The target is a bacterial acyl-coenzyme A thioesterase, THEM4: MSEWIDDGYCIACGENNPIGMHLKFEAVGEGIEAKYAFPREFQGYSNMAHGGMIALLLDEIMVNLPWKKYNTPVVSADIRIKLKKPIMTGEPVRARAWFVKEKSRVFIVKSEVLLEKDGTIAAEGEALCVKVDGKKTGI

The starting binder is a nanobody, numbered sequentially along its chain: QVQLQESGGGLVQPGGSLRLSCAASGFALSNFSARWYRQAPGEEREFVAFISWNGGNTNYADSVKGRFTISRDNGKNTLYLQMNSLKPEDTAVYFCVAMDGKRPFSWGQGTQVTVSS

Computed backbone of the complex, before any changes:
Amino acid sequence: MSEWIDDGYCIACGENNPIGMHLKFEAVGEGIEAKYAFPREFQGYSNMAHGGMIALLLDEIMVNLPWKKYNTPVVSADIRIKLKKPIMTGEPVRARAWFVKEKSRVFIVKSEVLLEKDGTIAAEGEALCVKVDGKKTGI
Amino acid sequence: QVQLQESGGGLVQPGGSLRLSCAASGFALSNFSARWYRQAPGEEREFVAFISWNGGNTNYADSVKGRFTISRDNGKNTLYLQMNSLKPEDTAVYFCVAMDGKRPFSWGQGTQVTVSS
């Protein structure tokens, strides 16, 4: 049986996790996007989204791209995050993700979070996404 | 509201063919990759086929590869499964699913396919 089962409790996209982000992903061109606004519950310093929650948004969107385009389960073996500008709680943002390289065993995926008000890039992500064997990992 | 509705199931002899349809209403199927699953009585739901949101990528369970073809017509907001060379072990309720990345967005109600001599 699958060891990498999505039971709906994922902190980022799980519909059943009452404290989760409940991310939704839209296909845009050859990539995906997610619209979001960080609630106060996810703040770090007053009125600012916690940097770890921003990283979670970037990680999750990068993981979901191989799933959505290729039905390919992956794990993030290496995640690099740059936090460039503060994101205020309640402020509309848009995350996006796209492939940089697609190799036999891995994907290199990049992501960004943009402020909706003016398109400023507030954060960036890059991940080495390693394809997992469904039989071995249960996907 | 948001709904997926399968049709085209039925009784067929071994070696026969069926075409399942899955019509989406209340949302644009073109925003979602999609899957077919099947479930036989007393068994867990089994992956059958996948198609990306624009139809550019497909994959299949080994048990149906070469016999089943998933397709979509985004203009008609509809997903299809062409099932050829049917075997008794293909007997199951077939479900379509719109996928939001790794997570199901909406499930169909299912349509029965019975392959019997």

All structures and effects described here come from computed models of the binding interface, not from measurement.

Q: Is the binder's K102R mutant, in CDR3, predicted to improve on the starting design?

A: Yes, by a large margin. K102 packs against the target's C13 and W67, forms a salt bridge with E60 and hydrogen-bonds through its backbone to N64. Arginine keeps all this, adding a salt bridge to D6 and contact with C10, perhaps because its broad charged tip spans both acids. The binder's R35 also gains a hydrogen bond to the target's I139 backbone. This mutant becomes the working design.

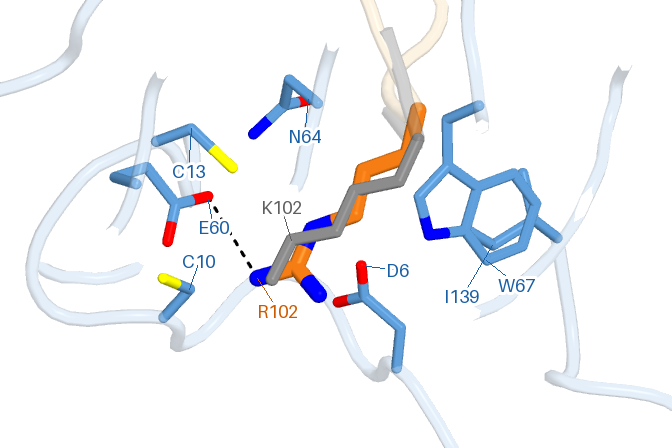
K102R near the target's D6, C13, E60 and W67, with the old side chain gray, the new one orange and target residues blue. In every panel, a dashed line is a polar contact in that particular model; only those that persist from model to model count as bonds in the text.

Q: What is the computed verdict on F50I in CDR2: tighter, looser or the same binding?

A: Much looser. F50 lies against the target's K69, Y70 and N71, where a helix ends, and with isoleucine no reliable complex emerges. A smaller, branched side chain probably cannot replace the flat ring. F50 stays.

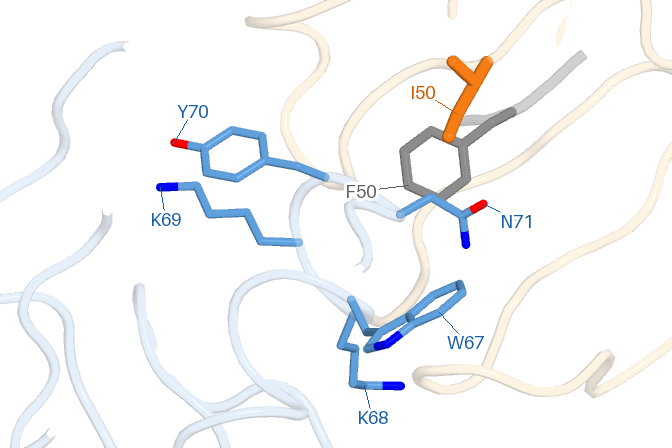
F50I beside the target's K69, Y70 and N71.

Q: Could M99Q in CDR3 give the binder a tighter predicted hold?

A: No, a looser one. M99 only grazes the target's K68 and I139. Q99 hydrogen-bonds to K68 through its backbone, and the binder's S33 bonds to the K68 backbone, but R35 loses its bond to I139. The new bonds apparently do not make up the difference, and methionine is kept.

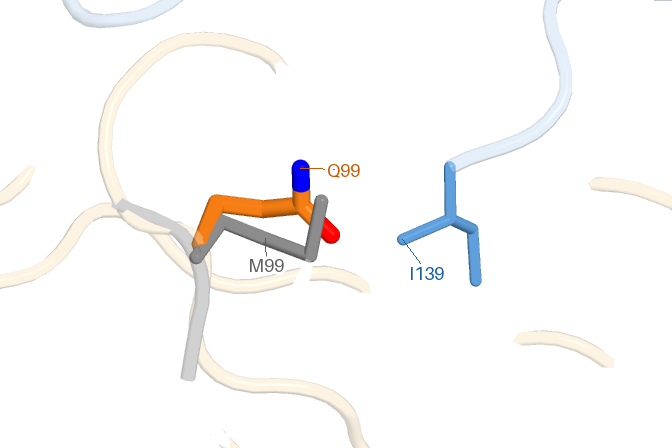
M99Q near the target's I139.

Q: Would F32V in CDR1 be expected to bind any differently from the working design?

A: Yes, more weakly. Both side chains hardly touch the target's K68, so the effect looks indirect. The binder's S33 gains a bond to the K68 backbone, while its R35 and Y37 lose their hydrogen bonds to the target's I139, and Y37 its packing there too. The ring may help position these neighbors. The change is dropped.

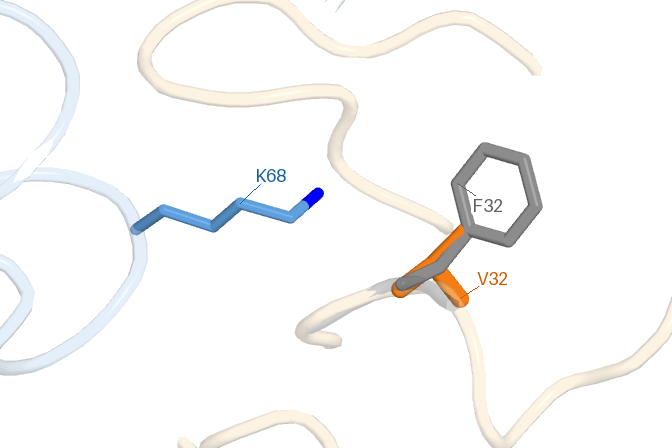
F32V near the target's K68.

Q: Is a mutant combining S33T, F50S, N57M and M99T, across all three CDRs, predicted to be an improvement?

A: No, it is a large step backward, with no dependable binding pose. In the working design, S33 rests on the target's K68, F50 on K69 through N71 and N57 on Y70, while M99 is peripheral. Losing the F50 ring is a plausible cause, given F50I, but the changes cannot be separated. None is kept.

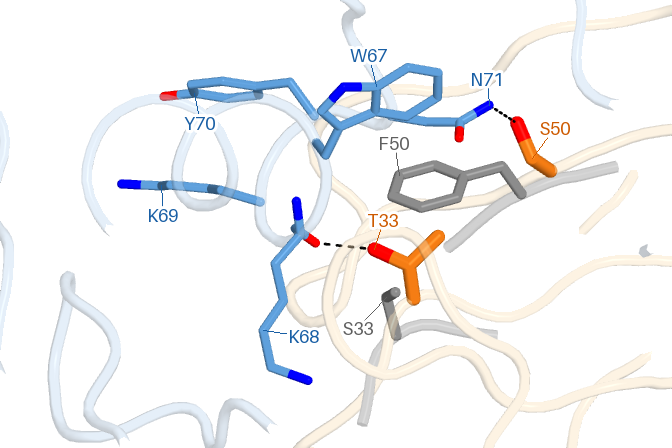
F50S and S33T beside the target's W67 through N71.

Q: Does N31T in CDR1 make modelled binding tighter, looser or the same?

A: Tighter. Position 31 keeps its backbone hydrogen bond to the target's K68 and adds a backbone-to-backbone bond with A27, in a strand. The binder's D100 also gains a backbone bond to K68. Since the gains involve the main chain, branched threonine may work by settling the loop's shape. N31T joins the working design.

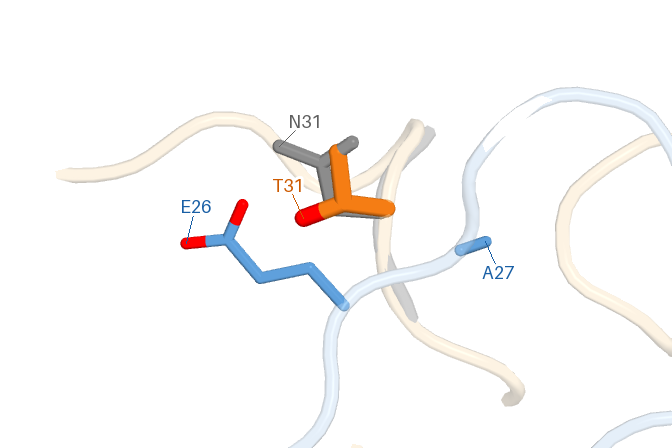
N31T beside the target's E26 and A27.

Q: Could F32Y in CDR1 tighten the predicted grip?

A: No, the grip stays similar. Tyrosine, like phenylalanine, just brushes the target's K68. Alongside F32V, this suggests that the ring matters and an added hydroxyl does little. The working design is unchanged.

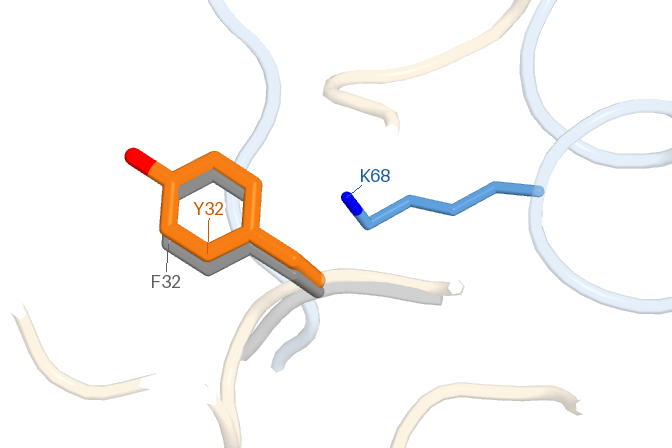
F32Y near the target's K68.

Q: Would F32V, S33D, N57Q and R103K together alter predicted binding?

A: Yes, they weaken it greatly, and the mutant cannot be placed with confidence. In the working design, R103 in CDR3 forms salt bridges with the target's D6 and E15, bonds to the D6 backbone and touches C13. N57 bonds to the K69 backbone and lies against Y70, and S33 sits on K68. Lysine and glutamine may fit these sites poorly, and F32V is already unfavorable alone, but the blame cannot be divided. All are discarded.

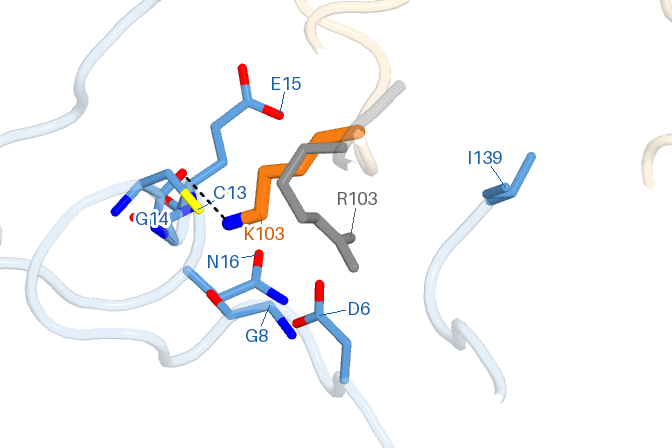
R103K near the target's D6, C13 and E15.

Q: Is N54D in CDR2 predicted to improve on the working design?

A: No, the two are roughly equal. N54 scarcely meets the target's E30. Aspartate puts a like charge near that acid, and the binder's W53 loses a hydrogen bond to the target's G29 backbone. These apparent drawbacks cost little, possibly because the site is at the interface's edge. N54 stays.

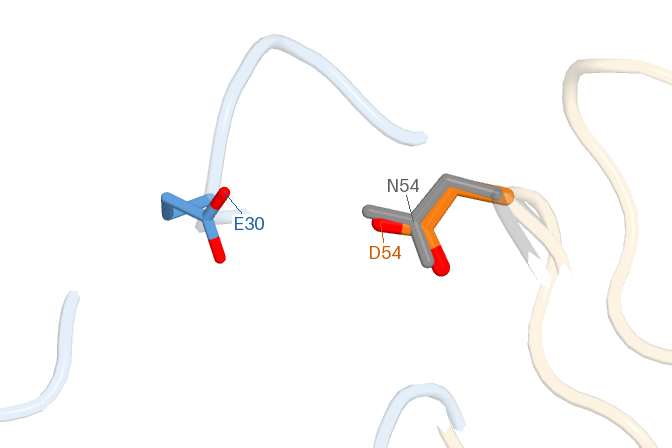
N54D near the target's E30.

Q: What is the predicted verdict on F50N and S52W in CDR2 combined with D100W and R102N in CDR3?

A: Far looser, with no trustworthy pose. The mutant gives up the F50 ring, D100's salt bridge to the target's K24, and R102's salt bridges to D6 and E60. It also puts bulky tryptophan in place of S52, which lightly touches the target's K68 and K69. Lost charge pairing, lost packing or crowding could each contribute. Nothing carries forward.

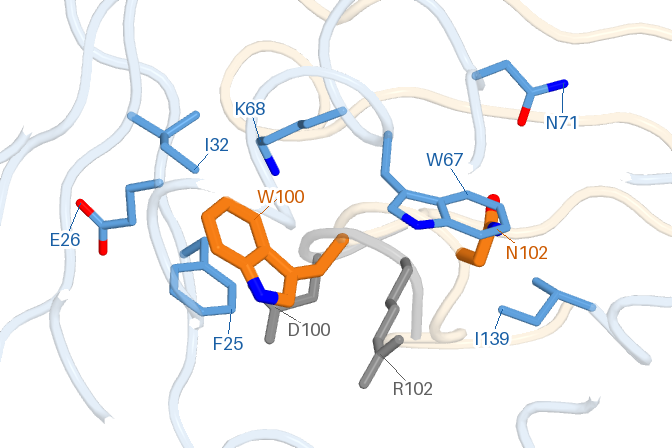
D100W and R102N, laid onto the earlier design's pose, near the target's F25, W67 and K68.

Q: Could T31N, S33G, D100E and R102Y give a tighter hold in the model?

A: No, a much looser one, and no convincing complex forms. T31N undoes a favorable change, and glycine removes the side chain resting on the target's K68. Glutamate lengthens an acid that already reaches the target's K24 and F25 backbone, and tyrosine offers no positive charge to D6 and E60. Any of these might matter, and the working design stands.

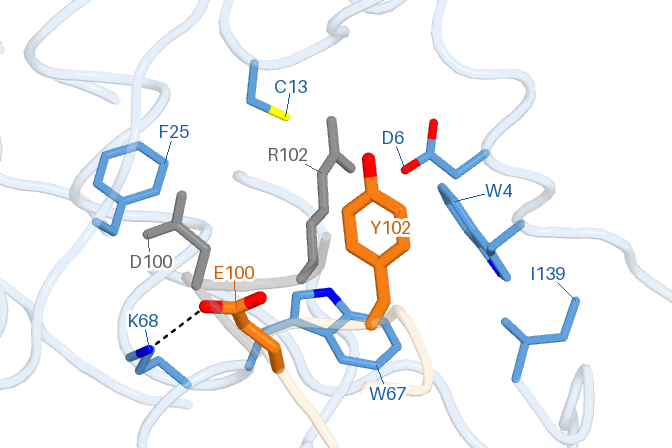
R102Y and D100E near the target's D6, C13, F25 and W67.

Q: Would A28T, F32Y and S33A in CDR1, with R102K in CDR3, be expected to bind any differently?

A: Yes, more strongly. Position 28 has no steady target contact before or after, Y32 still only skims the target's K68, and A33 packs on K68 as serine did. K102 retains the salt bridges to D6 and E60, the bond to N64 and the packing on C13 and W67, and also packs against D6 and C10. The binder's D100 gains packing on the target's F25, while M99 loses a backbone bond to K68 and R103 its packing on D6.

These contacts do not clearly explain the gain, and no single change can take credit. Lysine now reaches D6, unlike in the starting design, so the better residue at 102 may depend on its surroundings. This mutant becomes the working design.

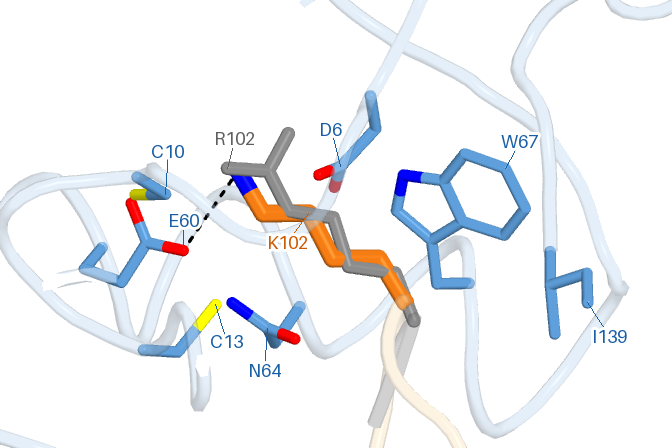
R102K among the target's D6, C10, C13, E60 and W67.

Q: Is R103E in CDR3 a predicted improvement?

A: No, a step backward. R103 pairs with the target's D6 and E15, bonds to the D6 backbone and packs against G8 and C13. Glutamate keeps the C13 contact and finds a salt bridge with the target's K136, but it sits close to the like-charged D6, and the binder's K102 loses its own bridge to D6. This acidic loop seems to prefer a positive partner, so R103 stays.

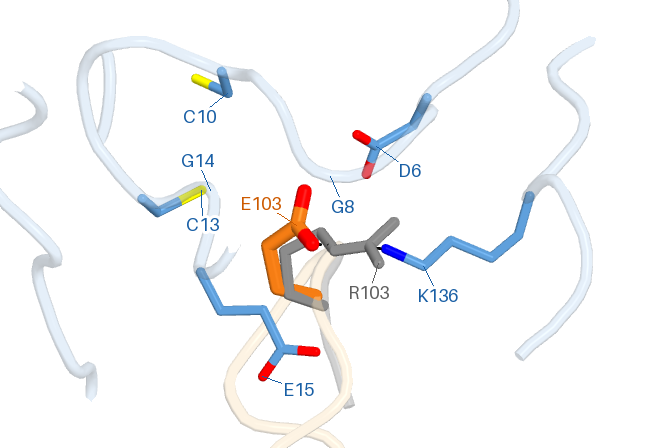
R103E near the target's D6, C13, E15 and K136.

Q: With G101E in CDR3, is computed binding tighter, looser or the same?

A: Much looser, with no well-defined pose. G101 makes only faint contact with the target's N64, W67 and K68. There may be no room for a side chain against this helix, or the loop may need glycine's backbone freedom. Glycine is retained.

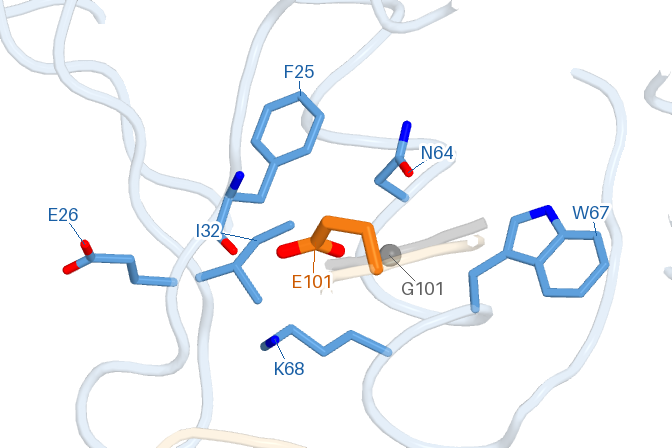
G101E beside the target's N64, W67 and K68.

Q: Could R35Y, N57D, G101S and K102S strengthen the predicted hold?

A: No, it is far weaker, and the binder finds no reliable position. In the working design, R35 hydrogen-bonds to the target's N71, N57 meets the K69 backbone and Y70, and K102 bridges D6 and E60. Losing that positive charge and adding a side chain at 101 are both plausible causes, though neither is isolated here. The changes are rejected.

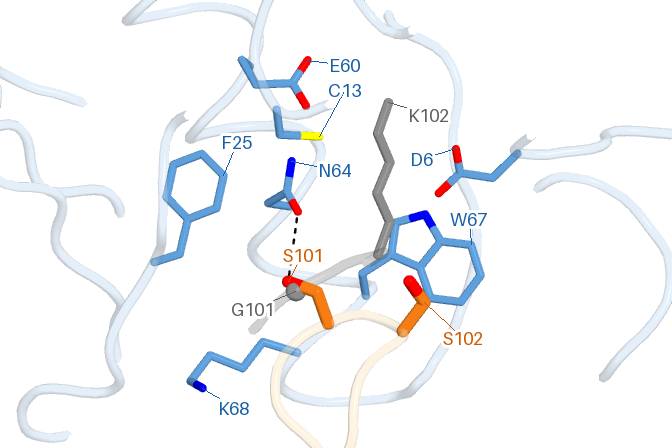
K102S and G101S near the target's D6, E60, N64 and W67.

The best design overall carries A28T, N31T, F32Y and S33A, with position 102 back at lysine. Its interface is modelled with confidence, and it is predicted to bind far better than the start: QVQLQESGGGLVQPGGSLRLSCAASGFTLSTYAARWYRQAPGEEREFVAFISWNGGNTNYADSVKGRFTISRDNGKNTLYLQMNSLKPEDTAVYFCVAMDGKRPFSWGQGTQVTVSS

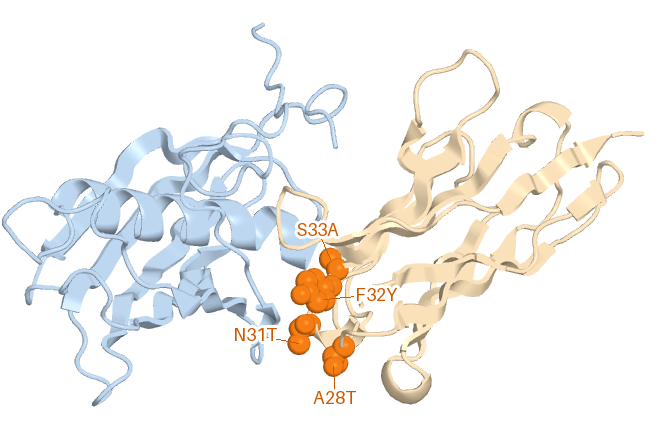
The final complex, with the target pale blue, the binder pale orange and side chains that differ from the start as orange spheres.

The predictions favor a binder that grips the target's helix from E60 to Y70 and meets the neighboring acidic loop with positive charge. That means lysine or arginine at binder position 102, facing D6 and E60, and arginine at 103, facing D6 and E15. Beside them, the models favor glycine at 101 and retain D100 against the target's K24 and F25.

At the helix's end, the favored design has aromatic F50 on the target's K69 through N71, W53 on A27, E30, K68 and K69, and polar R35, N57 and N59 supplying hydrogen bonds. Around the target's K68, it has threonine at 31, an aromatic ring at 32, a small side chain at 33 and methionine at 99. The predictions argue against losing the ring at 32 or 50, placing an acid at 101 or 103, using glutamine at 99, or replacing several of the main contact residues at once.